The starting design was a 73-residue minibinder, modelled against a flowering-plant protein containing an alanyl-tRNA synthetase class IIc N-terminal domain.

Target: MAPAAAPARAVGPTRLAYFDDMWALRSHATVLDVHQEESGRQAVVLDATIFHPQGGGQPADKGIISAGGARFHVEDVRTKDGVVYHYGRFEGSGEGCGHEFNQGEKVSLEVDEERRSLNSRLHSAGHLLDICTSNVGLSHLEPGKCYHFPDGAFVEYKGVIPPDQIQDKKNELEREANKLILEGAKVVKEVVLKYILHRLISSIIYA

Starting design: QLHFGIYIYDPDNDDDDSVVIFIDLDSSKQARELLRSLAKESARQLAGLDVKSEAPLSAERRARFRRRFRARQ

This is the structural model for those sequences.
Amino acid sequence: MAPAAAPARAVGPTRLAYFDDMWALRSHATVLDVHQEESGRQAVVLDATIFHPQGGGQPADKGIISAGGARFHVEDVRTKDGVVYHYGRFEGSGEGCGHEFNQGEKVSLEVDEERRSLNSRLHSAGHLLDICTSNVGLSHLEPGKCYHFPDGAFVEYKGVIPPDQIQDKKNELEREANKLILEGAKVVKEVVLKYILHRLISSIIYA
Amino acid sequence: QLHFGIYIYDPDNDDDDSVVIFIDLDSSKQARELLRSLAKESARQLAGLDVKSEAPLSAERRARFRRRFRARQ
């Protein structure tokens, strides 16, 4: 029996270069696949990427992939089975130039710095709040899920605050968070990392 | 200012007793540099660990928060 035709996207796991240096926002990679979905949305698969996919409550990066005269606007980034898919559009539809990448082509990657900065800072702020709740007498609250999107970033806590204390605790939390942010001490960074690990361990254990 | 929410709920009674607290965080150059440093250090600490991303919130809780976030501005 002849094997089924190999899928055009038979690729191995994507190397996640953003873990190597999160603030290196320009890089190069090799195209493994380019295809168009039935919806008309186009996808590019690379051997390595600096584009952060949506995950951990953090939105996907946006940016540009380019080679020669072709430019691809990255509008969304998703992971499936260890492969990172860069969704978007090739620039200049209707201009009549060669606009797509060839398999094996070396491309340049550029991640939108302001978007990466905002999303990452919202993520960090959420973890800082775990310290702040402890410092203002709310350590009985259990940390929960996080949402680090600019349209409404928040962290979730399981527990109860007496209604007559809510305004005071808001003021204390805001003051404490801003104090820690402006002091910027190395000790604060070490304590924040302890709380980040706690949230990750809790997520793994109860997943 | 970096506008941030804290959603507090009792899972045994979350329909009517959930609380949303909004705080505004400093977004000066010093504040942005600290939060960027924490993001870089977090990524460095996680490099080489095979951990999953944090699970997303339920659609209902996300919608409740977004309504309150939009109402506050």

The binder's first strand paired with the target backbone from A153 to G159, while its second strand lay against the target helix bearing K170 and E174. Its first helix ran past the target's W23, R121 and S124, and its second covered the target's Y147 and D151 to F154. All structures and binding effects described here were computed, and none was tested by experiment.

The first trial made two replacements in a binder loop, E54G and P56L. The glutamate had rested on the target's G56 and C146, and the proline had grazed its K145. Predicted affinity went down. L56 packed on K145, but G54 only brushed the target's Y147. Lost packing or a more flexible loop may have been responsible, and neither replacement was kept.

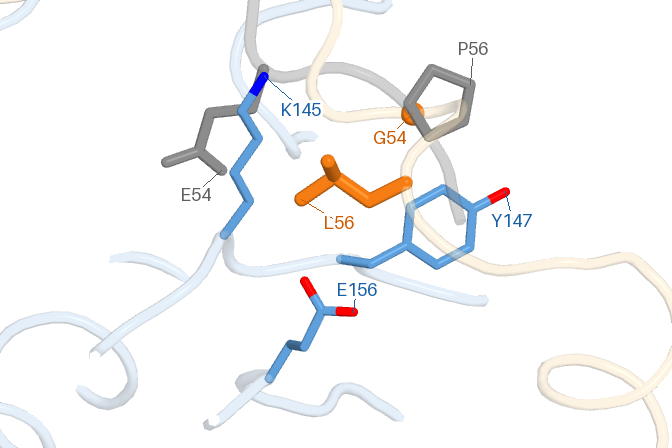
E54G and P56L near target K145, Y147 and E156, with the old binder laid onto the new pose, old side chains gray, new ones orange and target residues blue. Only one of the repeated predictions is pictured each time, with dashes for its possible hydrogen bonds; only those that persist from model to model count as bonds in the text.

Next came Y9H and I21W, one in each binder strand. The tyrosine had lain over target residues E156 to K158, and the isoleucine against I166 and K170. Given both replacements, the binder was expected to bind about as before. H9 kept the backbone pairing and hydrogen-bonded to E156, while W21 spread onto the target's L138, I161 and L173. Gains and losses may have cancelled, and the starting design stayed.

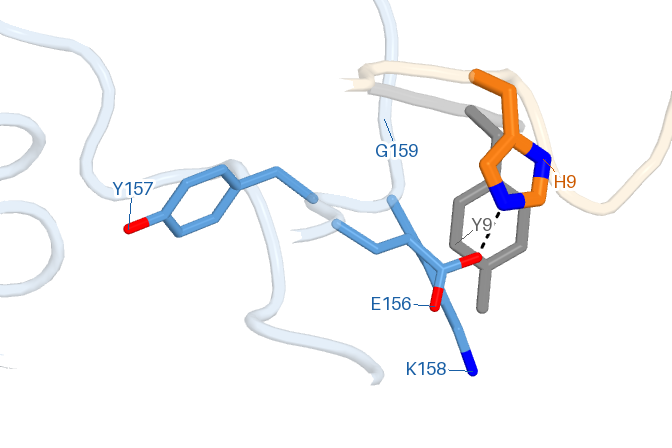
Y9H beside target residues E156 to G159.

The third trial combined A55G, at a loop alanine that had skimmed the target's K145, with F65Y, at a second-helix ring lying on target residues G152 to F154. In modelled binding, this variant was on par with the best design so far. G55 remained marginal, and Y65 hydrogen-bonded to the backbone of G152 and A153. Such bonds may only repay the cost of removing water from a hydroxyl. The pair was dropped.

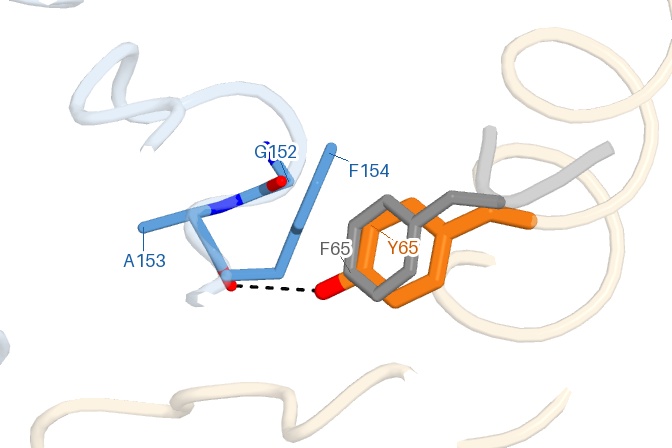
F65Y beside target G152, A153 and F154.

Y9Q was then paired with S37I. The binder's tyrosine had covered target E156 to K158, and its first-helix serine had scarcely reached K189. The replacements were predicted to weaken binding and were discarded. I37 found the target's V188, but Q9 packed only on E156, and the salt bridge from binder R61 to E156 disappeared. A flexible amide may cover this strand less well than a ring.

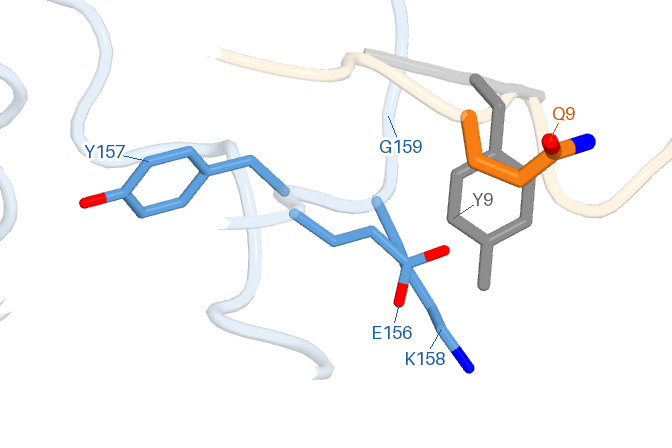
Y9Q beside target residues E156 to G159.

D26P changed the loop after the binder's second strand, where the aspartate had made a backbone hydrogen bond to the target's N178. Under this variant, the computed interaction was more favorable. P26 gave up that bond and packed on the target's I181. Proline plausibly stiffened the loop while offering a nonpolar surface to a nonpolar neighbor. This became the best design so far.

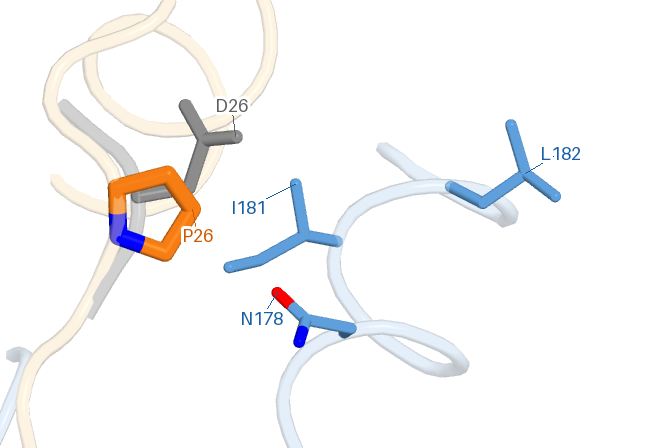
D26P with target N178, I181 and L182.

A31L enlarged a first-helix alanine that also touched the target's I181. Predicted affinity fell sharply, and the alanine was retained. L31 still met I181, while binder L2 lost its packing on target R121 and L122. The contacts hardly explained so large a drop, though a bulkier side chain could have crowded a close fit.

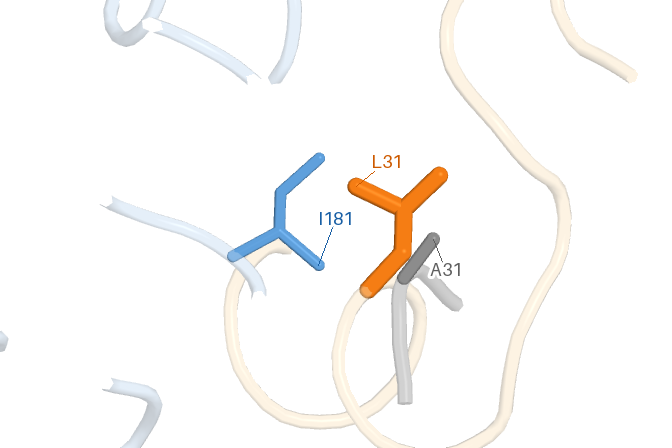
A31L beside target I181.

S53R and F69W followed, in the binder's first and second helices, at residues that then had no consistent target contact. With both, the binder was expected to bind better. R53 formed a salt bridge with the target's D130 and hydrogen bonds to Y195 and the backbone of G144 and C146, despite the like charge of target R199 nearby. W69 settled on the target's G152. Arginine's reach and multiple donors seemed suited to this polar site, but the two contributions could not be separated. Both were carried forward.

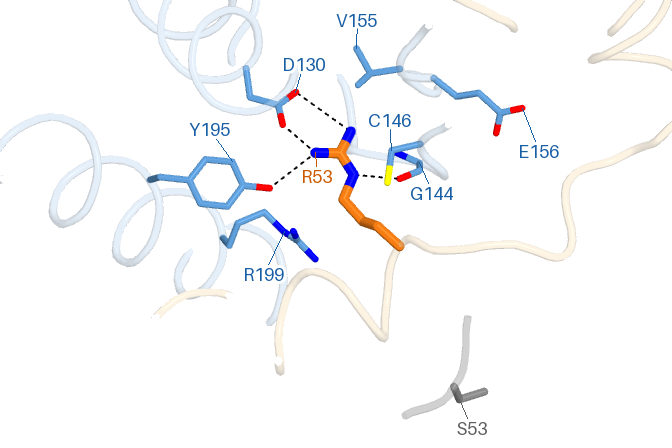
S53R among target D130, G144, C146, Y195 and R199, with the old binder laid onto the new pose.

I23V shortened a second-strand residue that had packed on the target's L129, K170, L173 and E174. For predicted binding, it was about equal to the best design so far. V23 held only L173 and E174, suggesting that the isoleucine's extra reach mattered little. The replacement was not adopted.

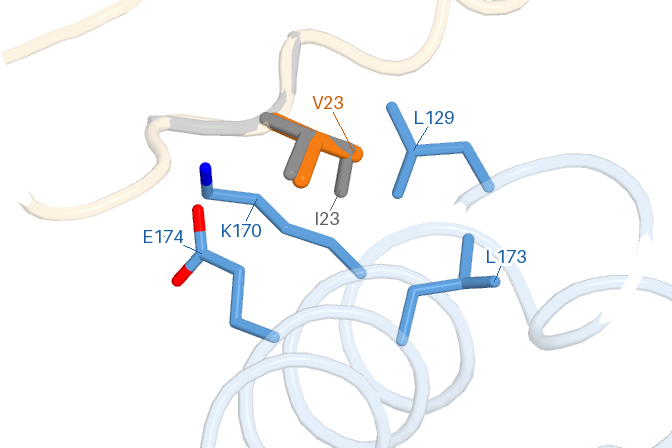
I23V with target L129, K170, L173 and E174.

L38H and E41Y altered the binder's first helix. The leucine had nestled against target S124, V188 and V191, and the glutamate against V188, K189 and V192. Together they greatly weakened modelled binding. H38 merely grazed the target's G184, and Y41 found no lasting partner. Rigid rings with polar groups probably fitted this valine-rich surface poorly, and both were set aside.

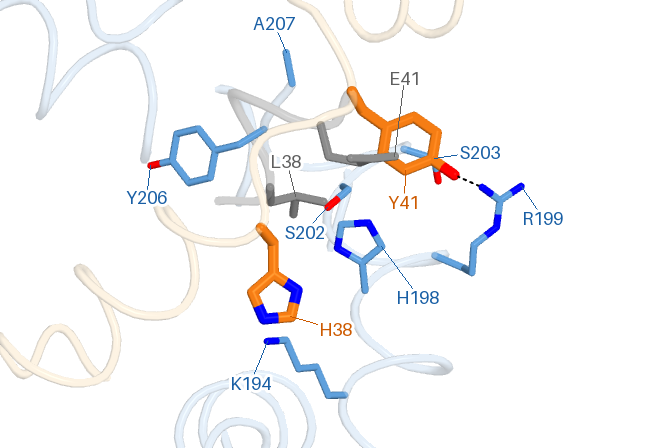
L38H and E41Y with target K194, H198, R199, S202, S203, Y206 and A207, the old binder laid onto the new pose.

The next trial joined F4Y and A55L. The binder's first-strand phenylalanine had filled a pocket lined by target residues including L122, L129, H148 and V155, while its loop alanine had no stable contact. Interaction with the target was predicted to improve. Y4 stayed in the pocket and hydrogen-bonded to H148. L55 packed on target K145 and F154 and made a backbone hydrogen bond with C146. A partnered hydroxyl and a better-anchored loop could each have helped, and the pair entered the best design so far.

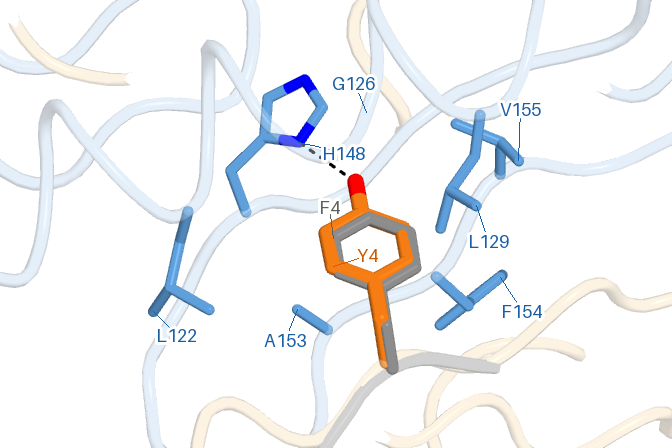
F4Y among target L122, G126, L129, H148 and A153 to V155.

Y7I and L38M were tried together. The binder's first-strand tyrosine had lain on target F154 and E156, and its leucine on S124 and V191. Computed affinity declined. I7 kept the same partners and backbone bonds, while M38 left V191 and reached target H127, L128 and V192. The contacts gave no clear reason for the decline, and neither replacement was kept.

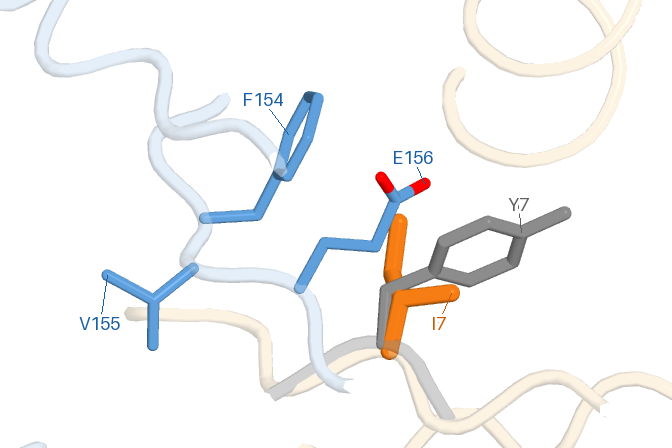
Y7I beside target F154, V155 and E156.

Q30M and R61K changed one residue in each binder helix. The glutamine had lightly touched target I181 and L182, and the arginine had both packed on and salt-bridged to E156. So modified, the binder was expected to bind less well. M30 packed more fully, while K61 kept the salt bridge but lost the packing. Binder R44 also lost its hold on target F19 and D20. Those losses may have outweighed the gain, and the pair was dropped.

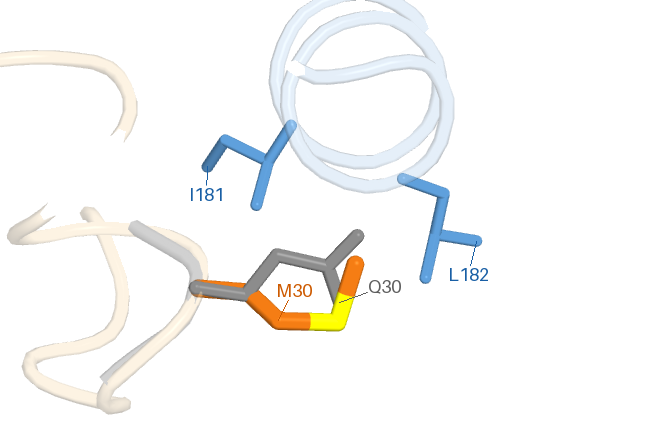
Q30M beside target I181 and L182.

L55G removed the binder side chain that had packed on target K145 and F154. In predicted binding, the result was inferior to the best design so far. G55 only brushed K145 and no longer bonded to the backbone of target C146. Since exchanging alanine for glycine here had accompanied little change, the leucine's bulk probably supplied the anchor. L55 stayed.

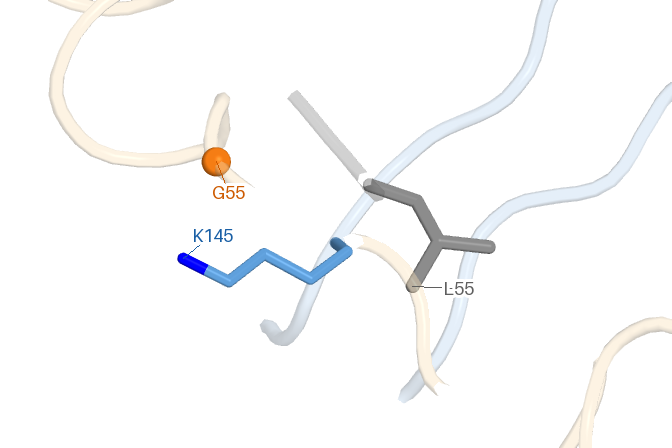
L55G near target K145, with the old binder laid onto the new pose.

Y7F was combined with L46K. The binder's tyrosine had rested on target F154 and E156, and its first-helix leucine on H127, Y195 and I196. These replacements reduced computed binding and were not retained. F7 preserved the tyrosine's contacts, but K46 left its patch and just reached the target's F19. A charge at a largely nonpolar site was the likelier cause, though the missing hydroxyl could not be excluded.

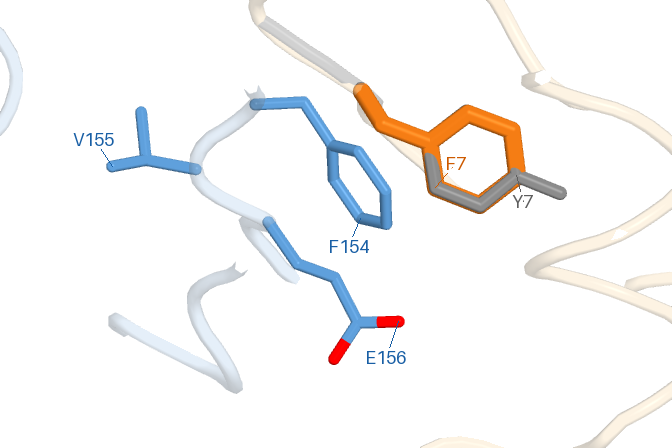
Y7F beside target F154, V155 and E156.

Y9Q was then tried with L38Q. The binder's tyrosine had packed on target E156 and Y157, and its leucine on S124 and V191. Under this variant, the modelled interaction was strongly disfavored. Q9 retained only its backbone bonds, and Q38 made glancing contacts with target S124, L128 and V188. Polar amides apparently replaced neither packing surface, so both were discarded.

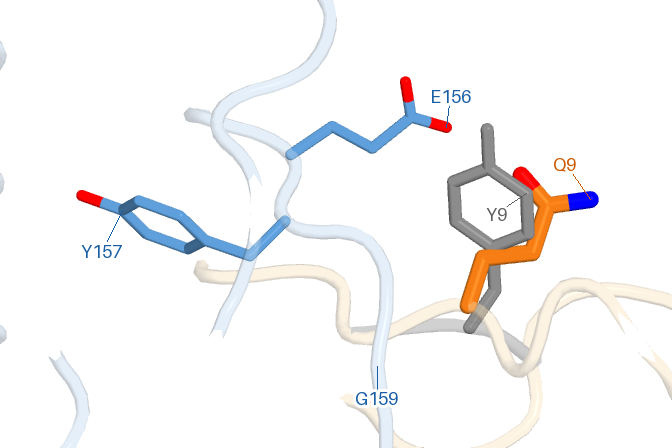
Y9Q beside target E156, Y157 and G159.

The best design overall carried F4Y, D26P, S53R, A55L and F69W. It was predicted to bind far better than the starting design, with a confidently modelled interface.

Final design: QLHYGIYIYDPDNDDDDSVVIFIDLPSSKQARELLRSLAKESARQLAGLDVKRELPLSAERRARFRRRWRARQ

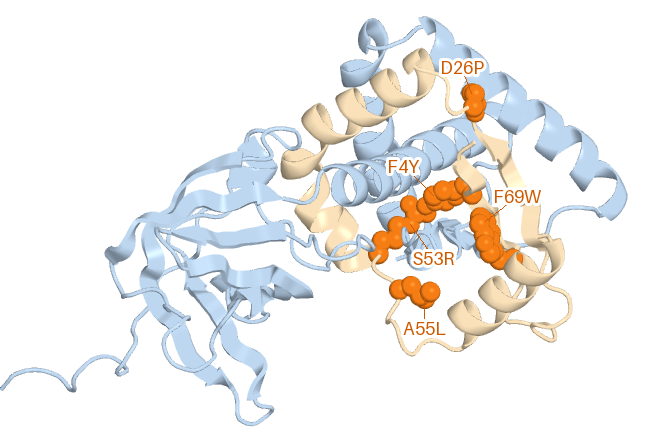
The final complex, with the target pale blue, the binder pale orange and side chains that differ from the start as orange spheres.

The predictions favored a binder that paired its backbone with the target's A153 to G159 through positions 5, 7 and 9, with tyrosine at 7, a ring at 9, and an aromatic at 4 able to reach the target's H148. They favored proline at binder position 26 and a small alanine at 31, both against target I181, and leucines at 38, 46 and 55 for the patches around target V191, I196 and F154. The favored design also placed arginines at 53 and 61 against the target's D130 and E156, and tryptophan at 69 over its G152. Binder positions 21, 23 and 65 appeared more tolerant.

The clearest things to avoid were leucine at binder position 31 and glycine in place of L55, each tested alone. Glutamine at 9, glycine at 54, lysine at 46 and polar residues at 38 also accompanied weaker predicted binding, but always alongside a second replacement, so those warnings were less certain.